# Fitting a minibinder to a 4'-phosphopantetheinyl transferase

A tryptophan on a helix of the *Sphingomonas* 4'-phosphopantetheinyl transferase marks a site where nonpolar and charged side chains mingle. We consider a 64-residue minibinder directed at this surface. Every structure and binding outcome below is computed rather than measured.

Target sequence: MTPLWHDGPLAALHWDGASPVVWRAAAEGAGARQQLAQSLIAHLTGRQGQEVRLARTAAGAPRVASPGGWHIGLSSRGGHCLIGVATRPIAVDRELVDDAPPLWDMLSPREGDDVRRLPIDAQPRAWLRCWTIKEAHAKLVGEPRRIAPEGIETEIIDPVHAVARYEGVSRCWTRADTAAIETVAMWEVTA

Starting binder: MPPPSFDSFAEFRGWLAWILENVPPAEAMRQVRAVLASIPDDDDKPSRQRMLDAIERRLERELR

The two are predicted to dock like this:
């Protein structure tokens, strides 16, 4: 169930019919992200763009109103958006890499201890990865404003894989480069 | 005085870290609440809101 990451033009995307798809696309201006999200879903489902309807939940989160059975996650930073689409709930988060000091209050005690053990120059990036995981998981739960970030427990497995726990367990995948850290979260299917 | 504004998420996080380290809790709470009330409607808004909410809760505990 590993996400298929795509960075190029939509026409170059060759979907396997099953994998979650995560598309990083340049998006500038009002409505551009929505149009890109509609075109991705149309591409995957064989529909025309006008047949794809997006709406918002009561909490303001994006959802796919038509076709049924599809799920979406959106995140925008620095002129790019991250669009996750799947047949199961999916959430995404994109953050730009920076050197800002860690905000320790956003971490659980265990997470704080883990990050503090790292060399000081590695701490901002490690914190930011934890943050992307918490953001994505919170969106998956819904109503993320009501969720204390420090209450979402993250377990880093390796540079790509993590698990997050709060009102459920999610599997998380992180992709990072010099400019950005991006995380995808989906509910773990087995207990 | 108008609340501070920030050119980037990194600048916002740096400011927040600084006030928690250097500003007395009652004044920090006033500044946190002022910024929370004036967050621009941009891509960073949800993250700033959640961070400010968490810090407000910590400061409330500290001021009890």
């Amino acid at each position: 169930m590993t996400p298929l990451w795509h960075d190029g033009p939509l026409a170059a995307l060759h979907w396997d019919g099953a994998s979650p798809v995560v598309w990083r696309a340049a998006a500038e201006g009002a409505g551009a992200r929505q149009q890109l999200a509609q075109s991705l879903i149309a591409h995957l489902t064989g529909r025309q763009g006008q047949e794809v309807r997006l709406a918002r939940t009561a909490a303001g989160a994006p959802r796919v109103a038509s076709p049924g059975g599809w799920h979406i996650g959106l995140s925008s930073r620095g002129g790019h958006c991250l669009i996750g689409v799947a047949t199961r709930p999916i959430a995404v988060d994109r953050e730009l890499v920076d050197d800002a000091p860690p905000l320790w209050d956003m971490l659980s005690p265990r997470e704080g201890d883990d990050v503090r053990r790292l060399p000081i120059d590695a701490q901002p990036r490690a914190w930011l990865r934890c943050w992307t995981i918490k953001e994505a998981h919170a969106k998956l739960v819904g109503e993320p404003r009501r969720i204390a970030p420090e209450g979402i427990e993250t377990e880093i497995i390796d540079p790509v894989h993590a698990v997050a726990r709060y009102e459920g367990v999610s599997r998380c995948w992180t992709r990072a480069d010099t400019a950005a850290i991006e995380t995808v979260a989906m509910w773990e299917v087995t207990a | 005085m108008p609340p501070p504004s920030f050119d980037s998420f990194a600048e916002f996080r740096g400011w927040l870290a600084w006030i928690l380290e250097n500003v007395p809790p009652a004044e920090a709470m006033r500044q946190v609440r002022a910024v929370l009330a004036s967050i621009p409607d941009d891509d960073d808004k949800p993250s700033r809101q959640r961070m400010l909410d968490a810090i407000e809760r910590r400061l409330e505990r500290e001021l009890r």

The binder's helix 3 lies against that tryptophan, target W131, and reaches target R77, M106 and R145. Its helix 1 meets target D98 and L103. Each variant carries substitutions in the binder and is compared with the baseline, the best design so far.

## R50Y

The R50Y change is predicted to hurt binding. On helix 3, arginine forms a salt bridge with target E135 and rests against P144 and R145. Tyrosine spreads further, onto target W131, A138 and P149, but this packing apparently does not repay the lost charge pair.

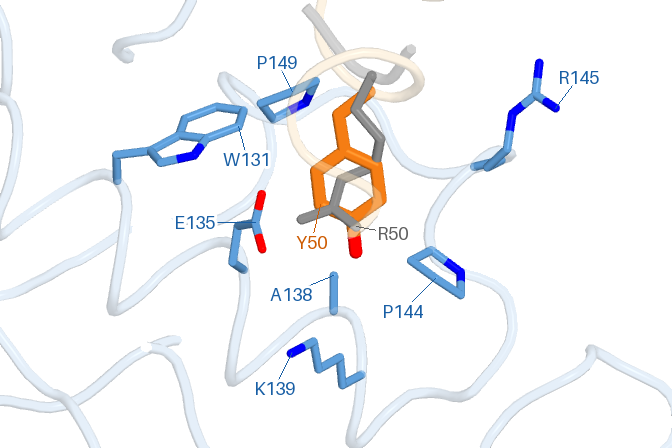
R50Y is shown with the old side chain gray, the new one orange and target residues, including W131, E135 and R145, blue. These views use one predicted model apiece and draw its polar contacts as dashes; the text counts only contacts that most of the models share.

## D53M

In the model, D53M looks like neither a better nor a worse binder than the baseline. The helix 3 aspartate pairs with target R145, which methionine only grazes. This salt bridge seems to contribute little.

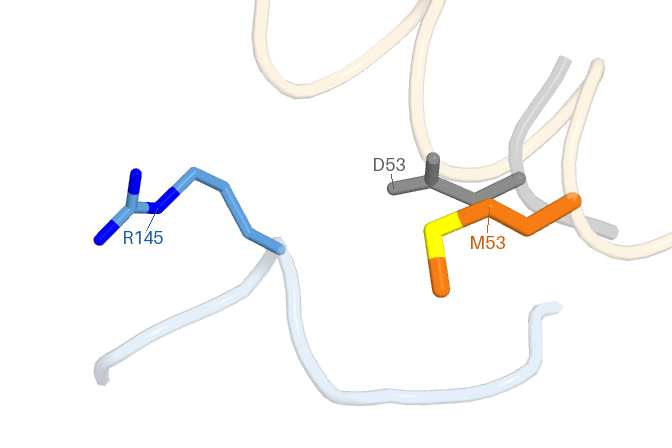
D53M is shown beside target R145.

## D53Q

Modeling suggests that the binder retains its affinity upon D53Q. Glutamine also gives up the salt bridge, and binder Q49 loses its contact with target R145. Position 53 again appears not to need a charge.

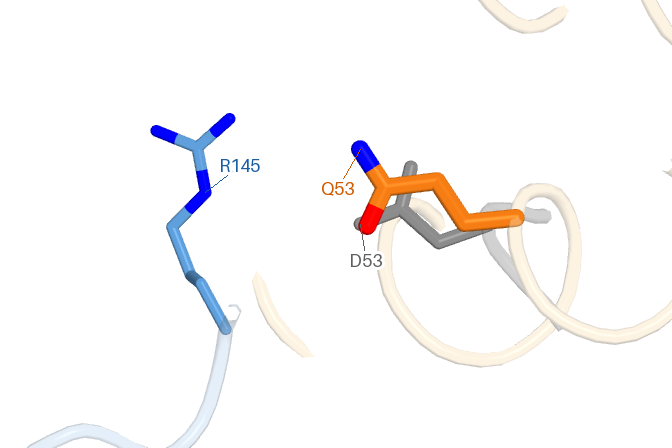
D53Q is shown with target R145.

## D44E/Q49N

The computed outcome of D44E/Q49N is a loss in engagement of the target. Within helix 3, N49 still touches target R145, but E44 abandons the salt bridge to target R77. The extra methylene may misplace the carboxylate, although neither substitution is tested alone.

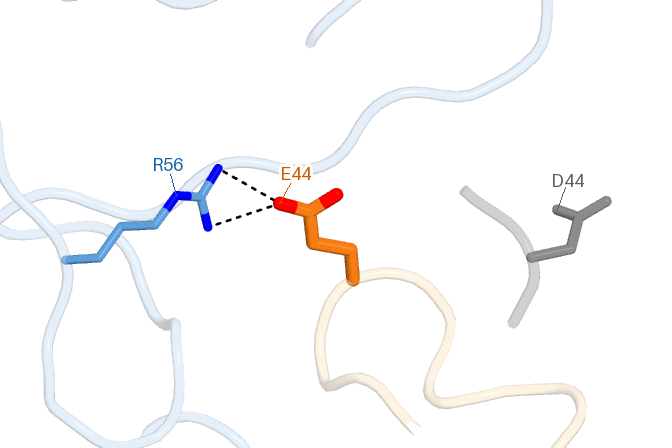
D44E is shown near target R56, with the old binder overlaid on the new pose.

## A10G/R50W

The predicted effect of A10G/R50W is to strengthen binding. Tryptophan trades arginine's salt bridge for packing against target W131, K134, E135, A138, P144, R145, P149 and I152, plus hydrogen bonding to the backbone of P144 and I147. A broad ring with an NH donor plausibly suits this pocket. On helix 1, glycine loosens alanine's contact with target D98. This variant cannot separate the two effects, and both substitutions enter the baseline.

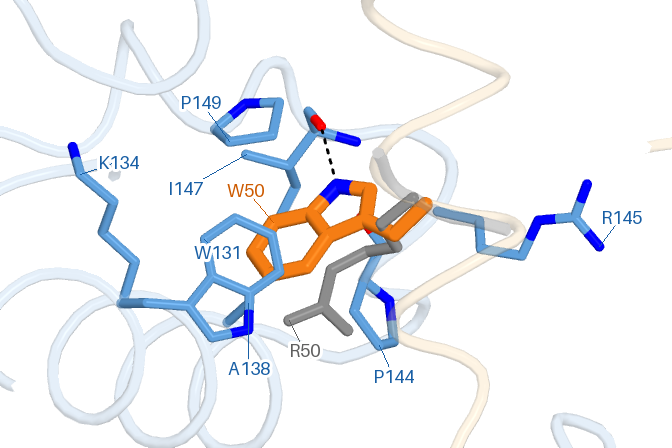
R50W is shown among target W131, K134, A138, P144, I147 and P149.

## L20D/I55L

Introducing L20D/I55L greatly decreases predicted affinity. L20 on helix 1 brushes target D105, while I55 on helix 3 sits against target D105 and M106. Neither replacement holds a steady contact, and despite new contacts elsewhere, binder L16, A17 and A54 lose their packing. Aspartate might disturb the binder's fold or repel target D105, but the two substitutions are confounded.

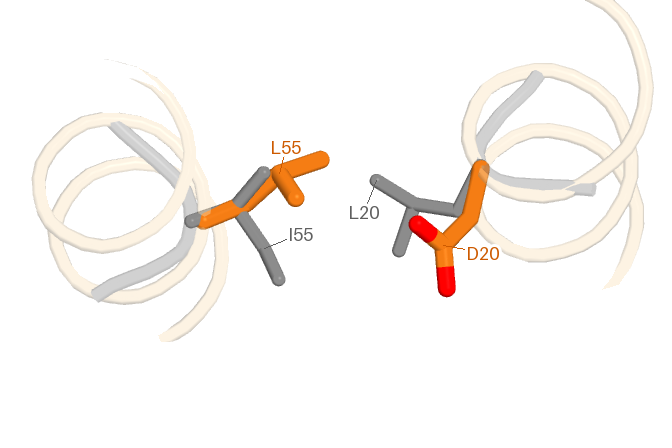
L20D and I55L are shown with the old binder overlaid on the new pose and no target residue near enough to draw.

## S47D/I55V

The S47D/I55V change is neutral for modeled binding. On helix 3, serine touches target W131 and hydrogen-bonds to E135. Aspartate instead pairs with target R77 but approaches the acidic E95 and E135, so attraction and repulsion may cancel. The shorter V55 scarcely reaches target M106 and leaves D105, against which binder R58 now packs. Neither substitution is kept.

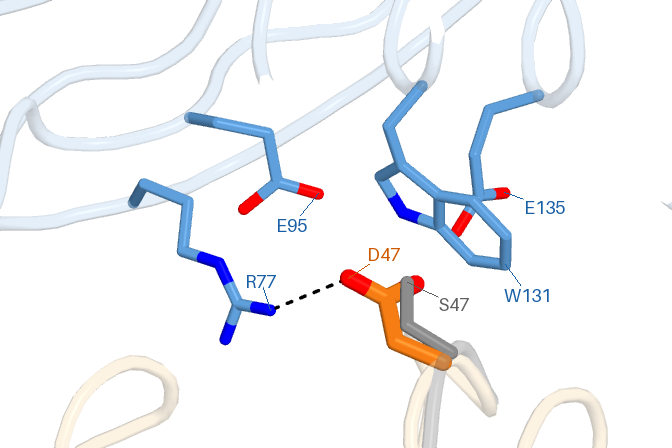
S47D is shown among target R77, E95, W131 and E135.

## G10A

The G10A variant looks about equal to the baseline in predicted binding. Restoring the methyl group restores packing against target D98, without evident benefit. This reversion points to R50W as the source of the earlier gain. The baseline keeps G10.

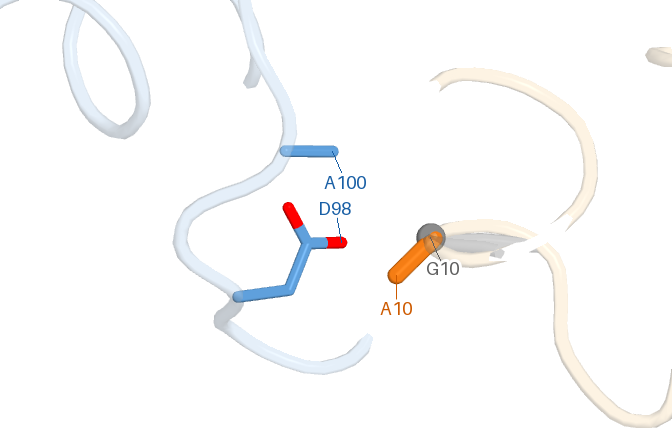
G10A is shown beside target D98 and A100.

## R13E/L20F

Modeling suggests that the binder loses much of its affinity upon R13E/L20F. On helix 1, R13 forms a salt bridge with target D98 and lies along A100, L103 and W127, whereas L20 is peripheral. The variant cannot be placed reliably, so its contacts are unknown. Repulsion between the new glutamate and target D98 is plausible, but the bulky phenylalanine may also contribute.

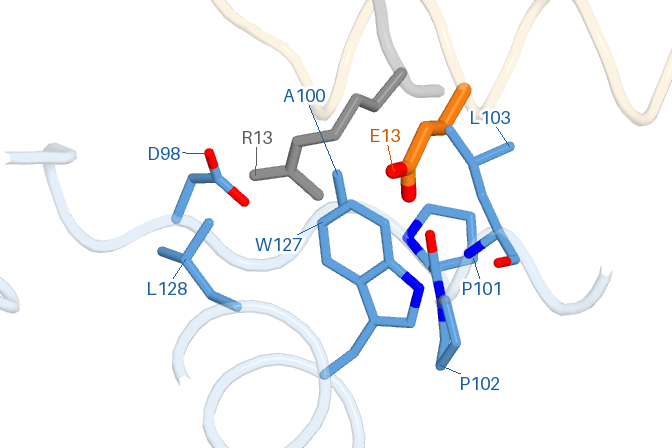
R13E is overlaid on the earlier pose, near target D98, A100, L103 and W127.

## L16Q/M51R

For L16Q/M51R, the computed outcome is a large loss of engagement. M51 on helix 3 nestles among target L103, M106, W127 and W131. Arginine keeps only W131 of this patch, pairing with target E95 and E135 close to the positive R77, and the binder shifts. Q16 on helix 1 still touches target L103. Both substitutions put polar groups at nonpolar contacts, so either could be costly.

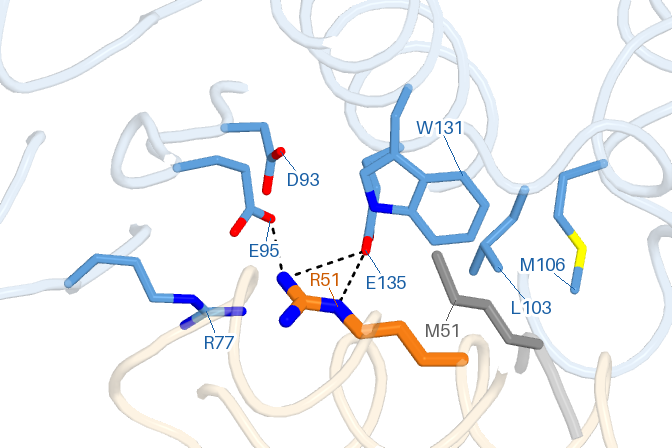
M51R is shown among target R77, E95, L103, M106, W131 and E135.

## F9T/Q49D

The expected effect of F9T/Q49D is to weaken binding. The phenyl ring on helix 1 lies against target E95 and W131, whereas threonine only skims the surface. D49 adds a salt bridge to target R145. Lost aromatic packing may outweigh that addition, although neither substitution is isolated.

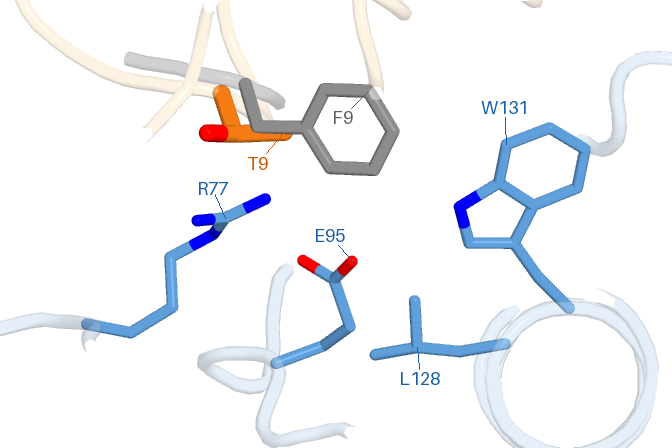
F9T is shown with target R77, E95, L128 and W131.

## M51V

Introducing M51V increases predicted affinity. Valine keeps methionine's contacts with target L103, M106 and W131 but no longer reaches W127, while binder R58 gains packing against target D105. The contacts do not clearly explain the gain, though a compact, less flexible nonpolar side chain may fit more readily. V51 joins the baseline.

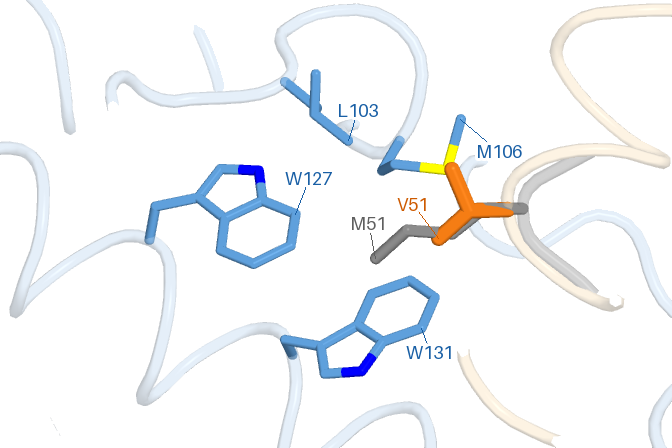
M51V is shown among target L103, M106, W127 and W131.

## W50A

The W50A change hurts computed binding. Alanine touches only target W131, giving up the rest of the pocket and the hydrogen bonds to the target backbone. This supports the inference that the indole ring anchors helix 3.

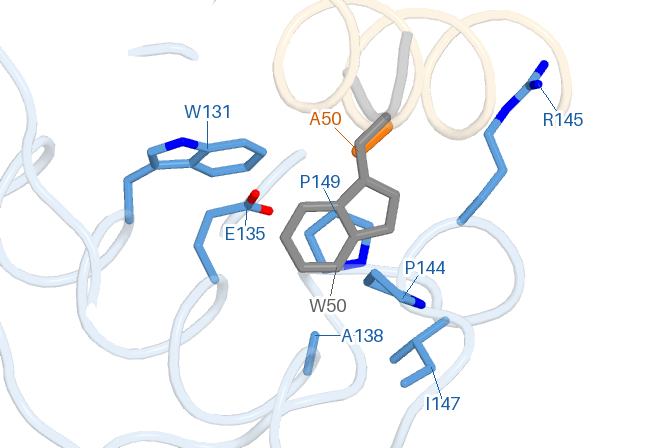
W50A is shown with target W131, E135, A138, P144, I147 and P149.

## V23A/R58V

In prediction, V23A/R58V looks like a far worse binder than the baseline. V23 lies in a loop without lasting target contact, while R58 on helix 3 packs and forms a salt bridge with target D105. No dependable complex emerges for the variant. Losing the salt bridge may be responsible, but an effect of V23A on the fold cannot be excluded.

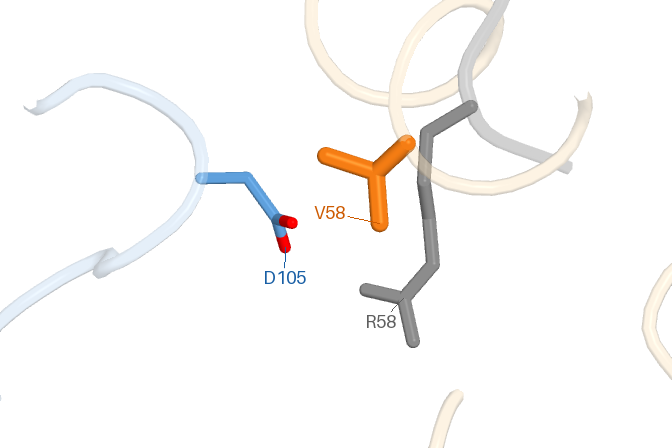
R58V is overlaid on the earlier pose, beside target D105.

## I55L

Modeling suggests that the binder loses affinity upon I55L alone. Both isomers rest against target D105 and M106, so the contacts leave the loss unexplained. Branching may matter, since valine, β-branched like isoleucine, is tolerated alongside S47D.

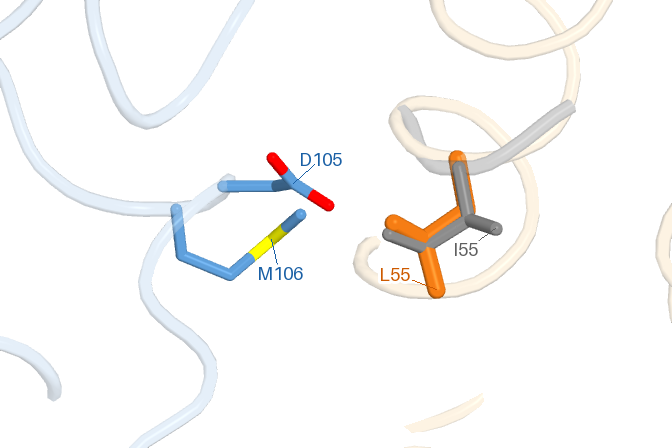
I55L is shown beside target D105 and M106.

## S47Q

The predicted outcome of S47Q is no change in engagement. Serine here hydrogen-bonds to target R77 and E135. Glutamine keeps these partners and adds target E95, while binder Q49 gains a hydrogen bond to target R145. The cost of ordering and desolvating a longer side chain may offset these bonds. S47 stays.

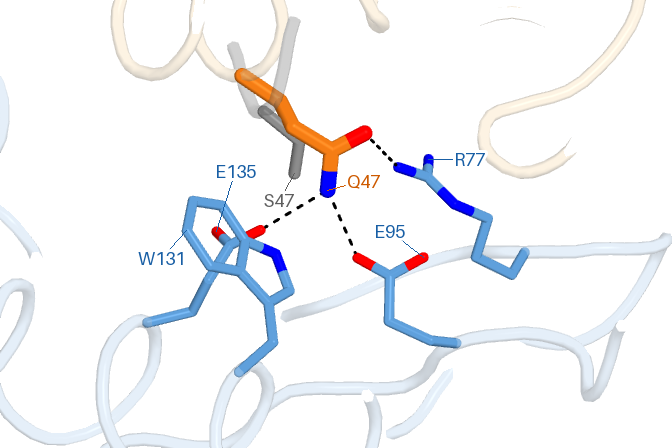
S47Q is shown among target R77, E95, W131 and E135.

## A10G/R50W/M51V and what the target favors

The best design carries A10G/R50W/M51V. Its interface is confidently modeled, and it is predicted to bind far better than the starting binder.

Final binder: MPPPSFDSFGEFRGWLAWILENVPPAEAMRQVRAVLASIPDDDDKPSRQWVLDAIERRLERELR

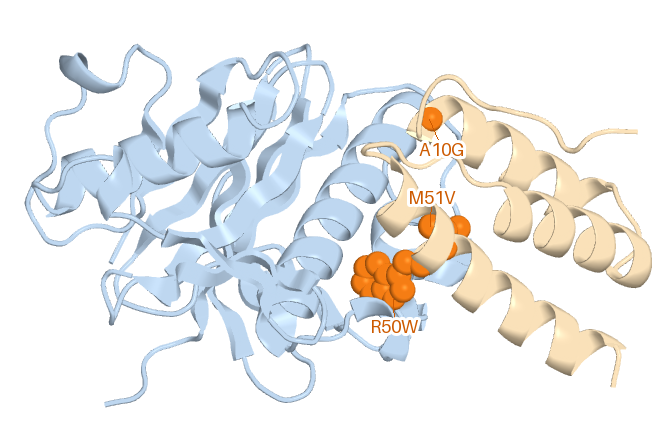
The final complex is shown with the target pale blue, the binder pale orange and the changed side chains as orange spheres.

The predictions favor a nonpolar center on the binder's helix 3: tryptophan at 50 in the pocket between target W131 and P149, compact valine at 51 against target L103 and M106, and isoleucine rather than leucine at 55. Paired substitutions suggest, less firmly, keeping an aromatic ring at 9, leucines at 16 and 20, and binder R13, D44 and R58 opposite target D98, R77 and D105, respectively. Binder positions 10, 47 and 53 tolerate the alternatives tried.

The models disfavor tyrosine or alanine at 50 and, with the same caution about pairs, a charge at 20 or 51 or a reversed charge at 13. An added salt bridge or hydrogen bond does not by itself promise better predicted binding on this surface, where the fit of the central side chains appears to matter more.